# Variants of a nanobody against a CdiI immunity domain protein

The target was a CdiI immunity protein domain-containing protein from Streptomycetaceae.

Target sequence: MRGCDVPYHLRFFFEYGVDHTPLWPGPPAAPDVDSPYGSPCELERLPISPAIRAELERLCAWYQSSLDWDYPPDPSPWPAEQWELFGQQADAVLETLRHELGDGWVVMDLRKPS

Starting nanobody, numbered sequentially along the chain: EVQLLESGGGLVQPGGSLRLSCAASGFTFSDYYMSWVRQAPGKGPEWVSGIIPDDGSTYYARSVKGRFTISRDNSKNTLYLQMNSLRAEDTAVYYCARATWVTYGGYLKKRMDYRGQGTLVTVSS

Structure prediction before any mutation:
Amino acid sequence: MRGCDVPYHLRFFFEYGVDHTPLWPGPPAAPDVDSPYGSPCELERLPISPAIRAELERLCAWYQSSLDWDYPPDPSPWPAEQWELFGQQADAVLETLRHELGDGWVVMDLRKPS
Amino acid sequence: EVQLLESGGGLVQPGGSLRLSCAASGFTFSDYYMSWVRQAPGKGPEWVSGIIPDDGSTYYARSVKGRFTISRDNSKNTLYLQMNSLRAEDTAVYYCARATWVTYGGYLKKRMDYRGQGTLVTVSS
């Protein structure tokens, strides 16, 4: 066990029906991030700029439109180009988020499992 | 063909408990993030809970945390939702959902690939 300053972990992924944050507490979770019961992280509790917070919220709200809410098994209403654009913007905000949070935090990108 | 079949709903009084099950087939169940989503009459879908395949971490909406428990049994290809301390506002059709994570090359992929027919939970005195 090397040090006592293990970084806090966040998990990054989008969820249908969660339109305000793509960040989820991971072990170890920061004390003020959110409930110990594993709720998604409230962005205002994180040490990030209002600009990054707004971009994360925008992407979450935009992501909701990628599902056919009337019949979810149907293909996404998004064409391939829209998925690519969303992915590019999510990649960009993740990079900026990591820089803003700094070395005290690790953000695990779970958009790409395995 | 991917199938999800929810069961275990019913009529229950406030403060009661129910356990929902979701039988999954047609895919490698243990590889997927699974979730419960509910839809009350006249309202949009509300995410309830999710479970990560890699380490089994669980997540809950604020409205249900401390009352609901998601779990999975990979040997039975079954997802569960234990619902305790039920309230009238929990009345909804409950769906289990499989979600697909997008890889950088995974264009045109659905994020909630499948939703079963649902199971109705009515909480009423």

All structures here were modeled, and every effect on binding is a prediction, not a measurement.

## Mutant 1: K109I

K109I, in CDR3, ranked far higher than the starting nanobody and became the parent sequence. The lysine had only grazed target W83, whereas isoleucine packed against it, and a branched hydrocarbon probably suited the indole better than a flexible, charged chain. Binder Q39 and Y95 also engaged target W69, while contacts with target Y37 and G38 were lost.

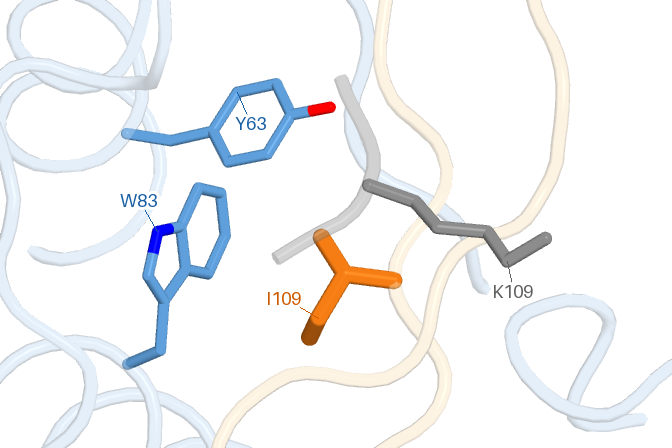
K109I beside target Y63 and W83, with the old binder laid onto the new pose, the old side chain gray, the new one orange and target residues blue. Only one of the repeated predictions is pictured each time, with dashes for its possible hydrogen bonds; a bond that most other predictions lack is treated as absent in the text.

## Mutant 2: R111N

Predicted affinity was lower with R111N in CDR3, so the arginine stayed. It had hydrogen-bonded to the backbone of target P72 and D74. The shorter asparagine instead bonded to target Y16 and lay against W83, and the pose shifted. The arginine's long reach to the target loop was probably hard to replace.

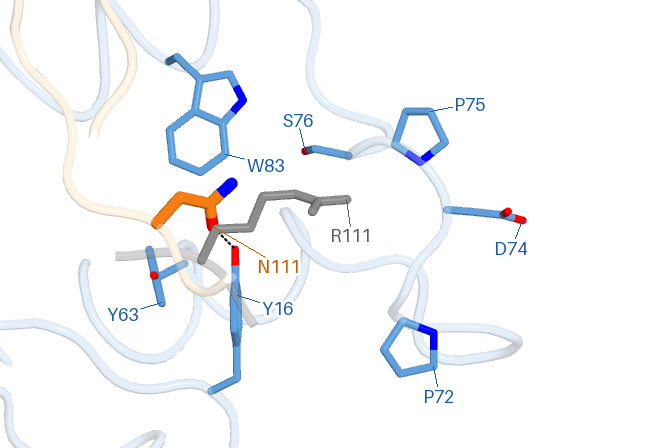
R111N among target Y16, Y63, P72, D74, P75, S76 and W83.

## Mutant 3: G105S

The CDR3 change G105S underperformed in silico and was dropped. Glycine had made only glancing contact with target E84. Serine rested against it, and binder D54 gained a hydrogen bond to target S114. These added contacts did not explain the decline, though the loop may have needed glycine's backbone freedom.

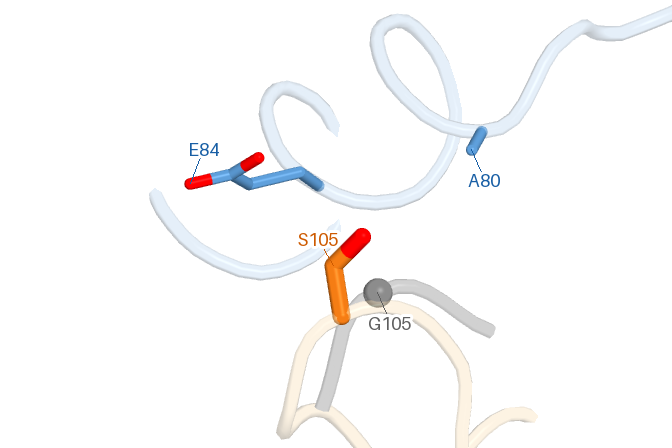
G105S with target A80 and E84.

## Mutant 4: R111N+M112Y

Together, R111N+M112Y in CDR3 ranked lower, leaving the parent sequence unchanged. Asparagine again gave up the backbone bonds to target P72 and D74. Methionine had nestled among target Y16, L67 and W69; tyrosine kept the first two and hydrogen-bonded to target E15, but left W69. Because R111N had already underperformed alone, the tyrosine's own effect remained unclear.

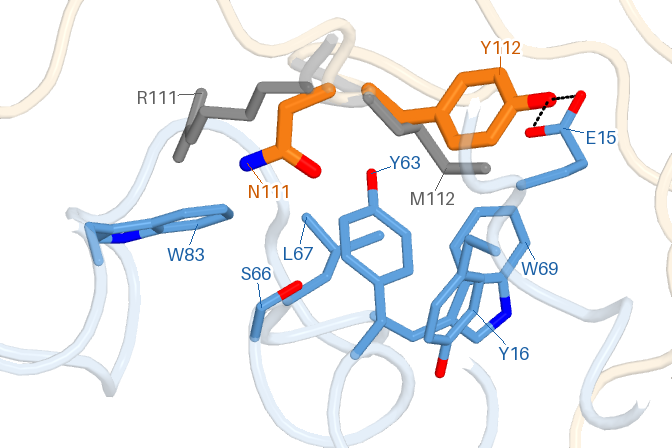
R111N+M112Y with target E15, Y16, Y63, S66, L67, W69 and W83.

## Mutant 5: W101F

W101F in CDR3 gave lower predicted affinity and was set aside. Tryptophan had leaned on target R111 and hydrogen-bonded to the backbone of target L110 and R111. Phenylalanine packed against target R111 and P113, but its ring had no hydrogen bond donor, so the missing indole NH was a plausible cause. Framework contacts with target W69 and G17 also disappeared.

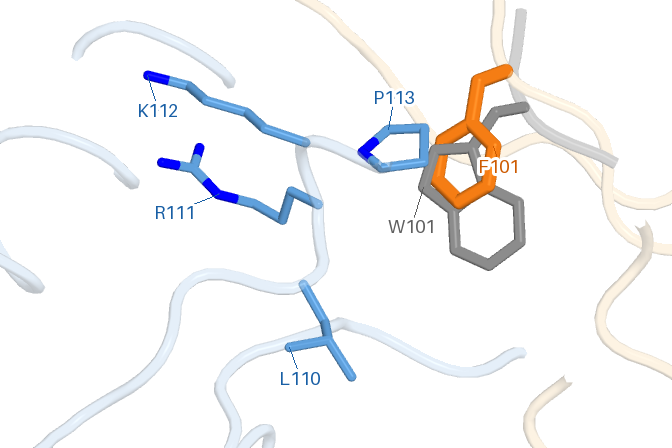
W101F beside target L110, R111, K112 and P113.

## Mutant 6: T58W+T100E

T58W+T100E, spanning CDR2 and CDR3, outperformed the parent sequence in silico, and both changes were carried forward. Binder T58 had rested on target P31, while tryptophan only skimmed target G38. Neither residue at binder position 100 made lasting contact. Nearby, binder Y60 gained hydrogen bonds through its backbone to target G38 and S39, so the benefit may have come from how the segment around CDR2 was seated. This mutant could not separate the two changes.

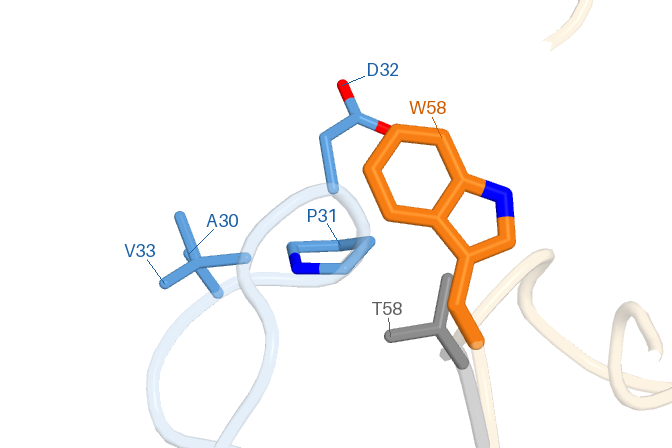
T58W with target A30, P31, D32 and V33.

## Mutant 7: R111A

With R111A in CDR3, predicted affinity was far lower, and the change was rejected. In this parent sequence the arginine only brushed target Y16 and the P72 to S76 loop, and alanine kept just a faint contact with target Y63. Binder Q39 and Y95 also let go of target W69, and binder M112 left target L67. The arginine may therefore have supported the surrounding interface more than its own contacts suggested.

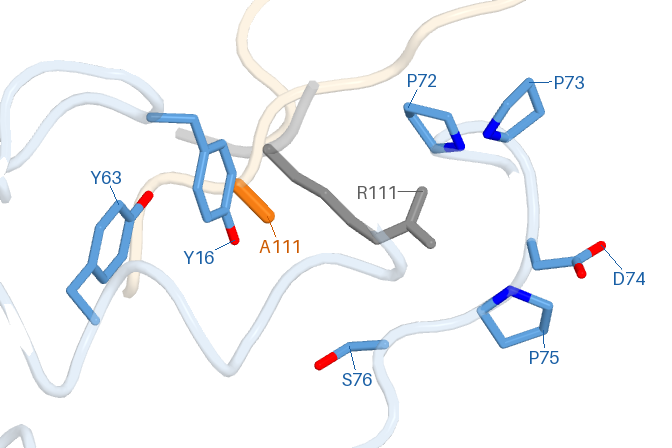
R111A with target Y16, Y63 and P72 through S76.

## Mutant 8: I52F+Y59V

The CDR2 pair I52F+Y59V ranked far lower and was not kept. Phenylalanine preserved the isoleucine's contact with target F13 and added target L110. Valine retained only the packing on target W24, giving up the tyrosine's hydrogen bonds to target R11 and the P25 backbone, along with its contacts on G38 and S39. Losing a polar partner for R11 was a plausible cost, although the bulkier F52 could also have contributed.

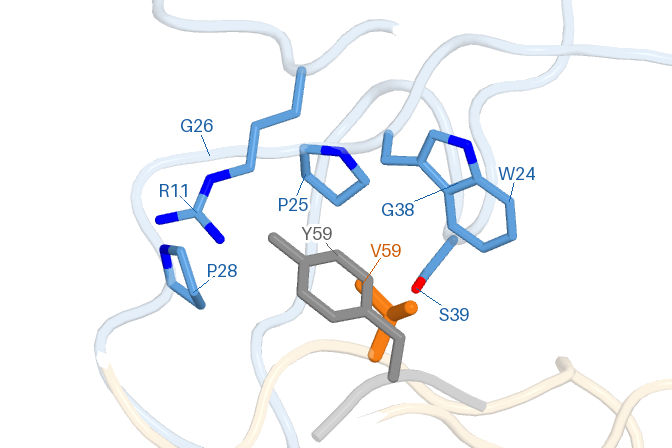
Y59V with target R11, W24, P25, G26, P28, G38 and S39.

## Mutant 9: I109K

Restoring the CDR3 lysine with I109K underperformed by a wide margin in silico, so isoleucine remained. This time both side chains packed against target W83, which suggested that a compact, uncharged group mattered more there than contact alone. The hydrogen bonds from binder Q39 to target W69 and from binder W47 to target G17 were also lost.

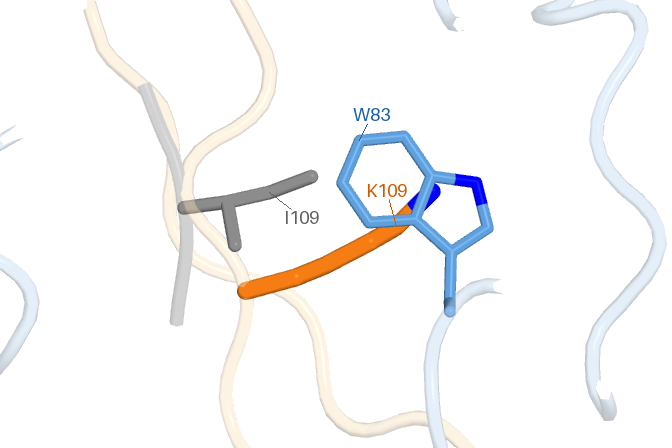
I109K beside target W83.

## Mutant 10: W58T+Y104V

W58T+Y104V ranked below the parent sequence, and neither change was retained. At CDR2 position 58, both residues lay at the edge of contact with target G38. At CDR3 position 104, both packed against target A80 and W83. Binder Y107 lost its hydrogen bond to target D91, but the local contacts did not show which reduction in size was responsible.

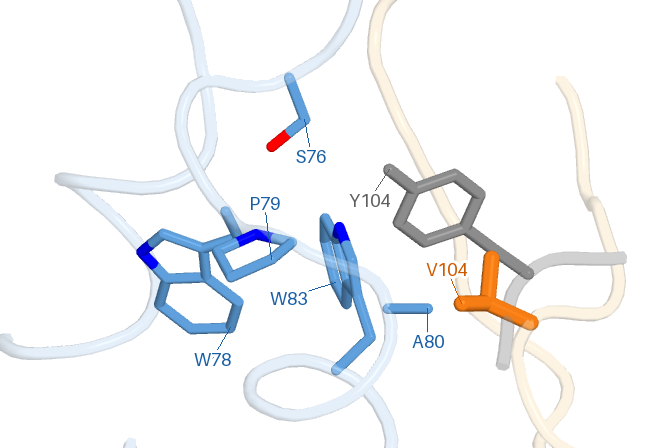
Y104V with target S76, W78, P79, A80 and W83.

## Mutant 11: K110L+D113L

Predicted affinity was essentially unchanged by K110L+D113L in CDR3, and the parent sequence stood. Binder position 110 traded a salt bridge with target E15 for packing against target Y16, L67 and W83. The aspartate had hardly reached target P72 and P73, whereas its replacement settled onto L67, W69 and P72. The new hydrophobic contacts may have roughly offset the lost polar ones.

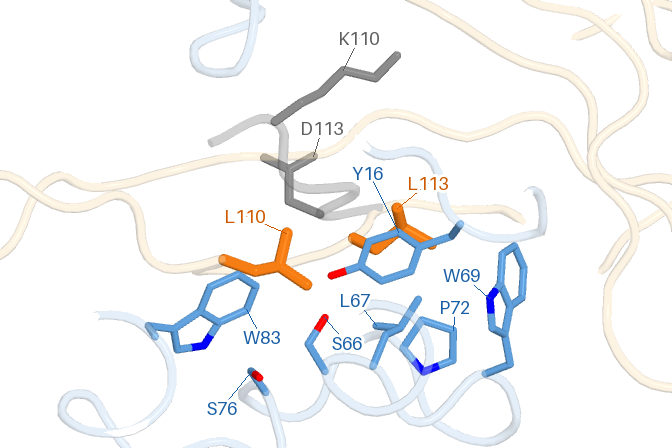
K110L+D113L with target Y16, L67, W69, P72 and W83, the old binder superimposed on the new pose.

## Mutant 12: S57D+Y104V

In silico, S57D+Y104V underperformed and went no further. In CDR2, aspartate turned a marginal contact with target R11 into a salt bridge, but binder D55 lost its own bridge to that arginine, so one acid seemed simply to replace another. In CDR3, valine again kept the contacts with target A80 and W83. Both mutants containing Y104V had ranked lower, which cast suspicion on it without isolating it.

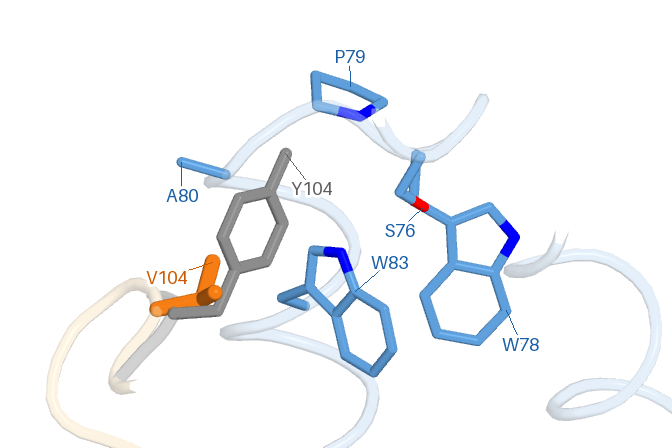
Y104V alongside target S76, W78, P79, A80 and W83.

## Mutant 13: K110R

K110R in CDR3 ranked higher and entered the parent sequence. Lysine had formed a salt bridge with target E15 and a backbone hydrogen bond to target Y63, yet arginine only grazed target Y63 and L110 in this model. Those contacts did not account for the gain. It may have been indirect, since binder K65 now bonded to the backbone of target Y37 and binder Y104 met target S76.

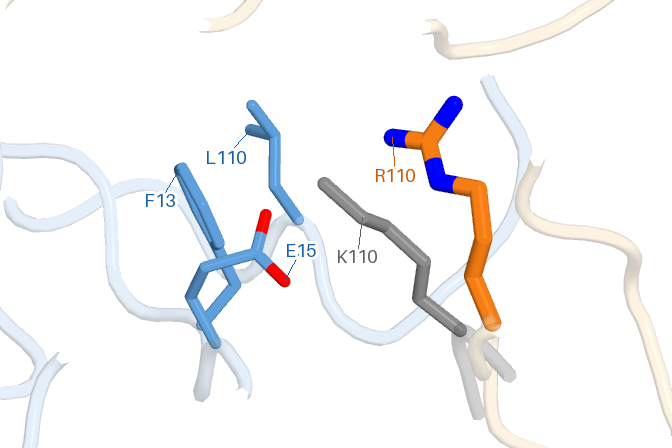
K110R with target F13, E15 and L110.

## Mutant 14: W58T

On its own, W58T in CDR2 gave far lower predicted affinity and was discarded. Tryptophan had no persistent target contact, and threonine only skimmed target Y37 and G38. Binder K65 lost its bond to the backbone of target Y37. The large ring may have shaped this part of the nanobody, since direct contacts could not explain so large a drop.

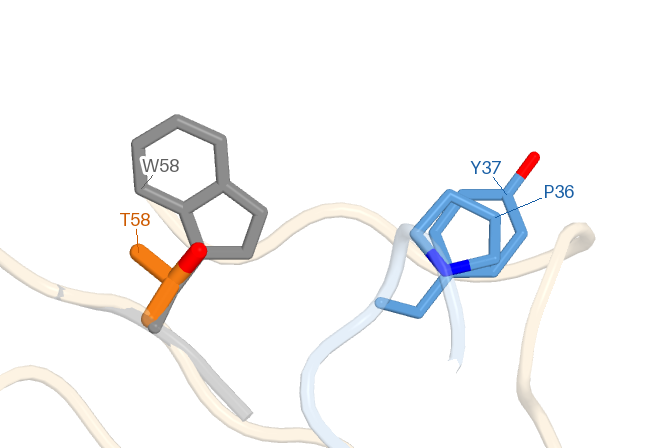
W58T near target P36 and Y37.

## Mutant 15: G105K

The CDR3 mutant G105K ranked lower, so glycine was retained. It had sat lightly by target A80 and E84. Lysine packed against A80 but formed no salt bridge with E84, and neighboring binder Y104 exchanged target S76 for A80. As serine had also underperformed, this part of the loop seemed to prefer having no side chain.

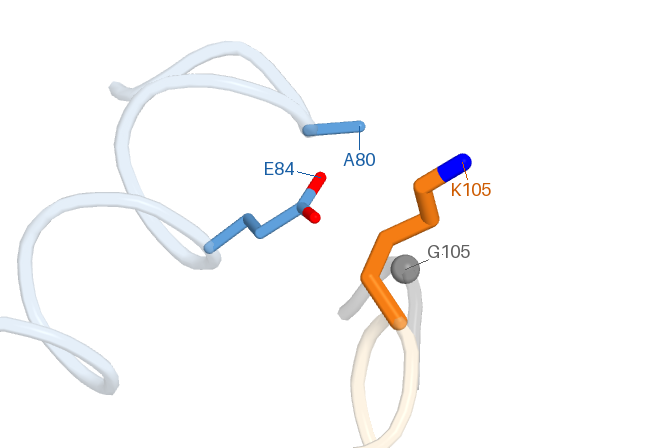
G105K with target A80 and E84.

## Mutant 16: W58Y+Y59E

Predicted affinity was higher with W58Y+Y59E in CDR2, and both changes were adopted. Binder position 58 stayed aromatic and went from no stable contact to a light touch on target G38. Glutamate kept the packing on target W24, gave up P25 and G38, and replaced the tyrosine's hydrogen bond to target R11 with a salt bridge, while binder D55 lost its own. In CDR3, binder Y107 and L108 engaged target R111. Charge pairing at position 59 may have helped, but neither change was tested alone.

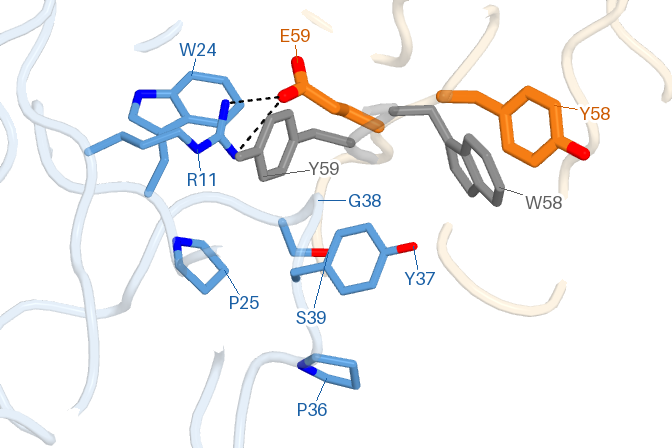
W58Y+Y59E with target R11, W24, P25 and P36 through S39.

## The best design

Mutant 16 was the best overall and ranked far above the starting nanobody, with a confidently predicted interface. It carried T58Y+Y59E+T100E+K109I+K110R relative to the start.

Final sequence: EVQLLESGGGLVQPGGSLRLSCAASGFTFSDYYMSWVRQAPGKGPEWVSGIIPDDGSYEYARSVKGRFTISRDNSKNTLYLQMNSLRAEDTAVYYCARAEWVTYGGYLIRRMDYRGQGTLVTVSS

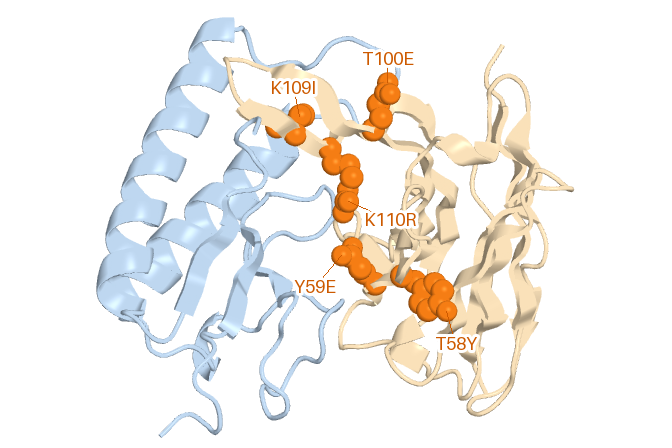
The whole final complex, with the target pale blue, the binder pale orange and side chains that differ from the start as orange spheres.

## What the predictions favored

In CDR3, the predictions favored hydrophobic I109 against target W83 and a long arginine at binder position 111, reaching the backbone of target P72 and D74. They also preferred arginine to lysine at binder position 110, where it finally lay on target F13 and paired with E15. Tryptophan was favored at binder position 101 and glycine at 105, with weaker evidence for tyrosine at 104.

In CDR2, they favored an aromatic residue at position 58, despite its sparse contacts, and apparently a residue at 59 able to bond to target R11 while resting on W24. The framework also carried much of the final interface, though it was never varied. Binder V37, Q39, P45 and Y95 surrounded target W69, and binder W47 covered target E15, G17, V18, W24 and P40.

The predictions argued against lysine at binder position 109, short side chains at 111, threonine at 58, phenylalanine at 101 and added bulk at 105. Extra hydrophobic packing or a new salt bridge was not reliably favored when it displaced an existing interaction.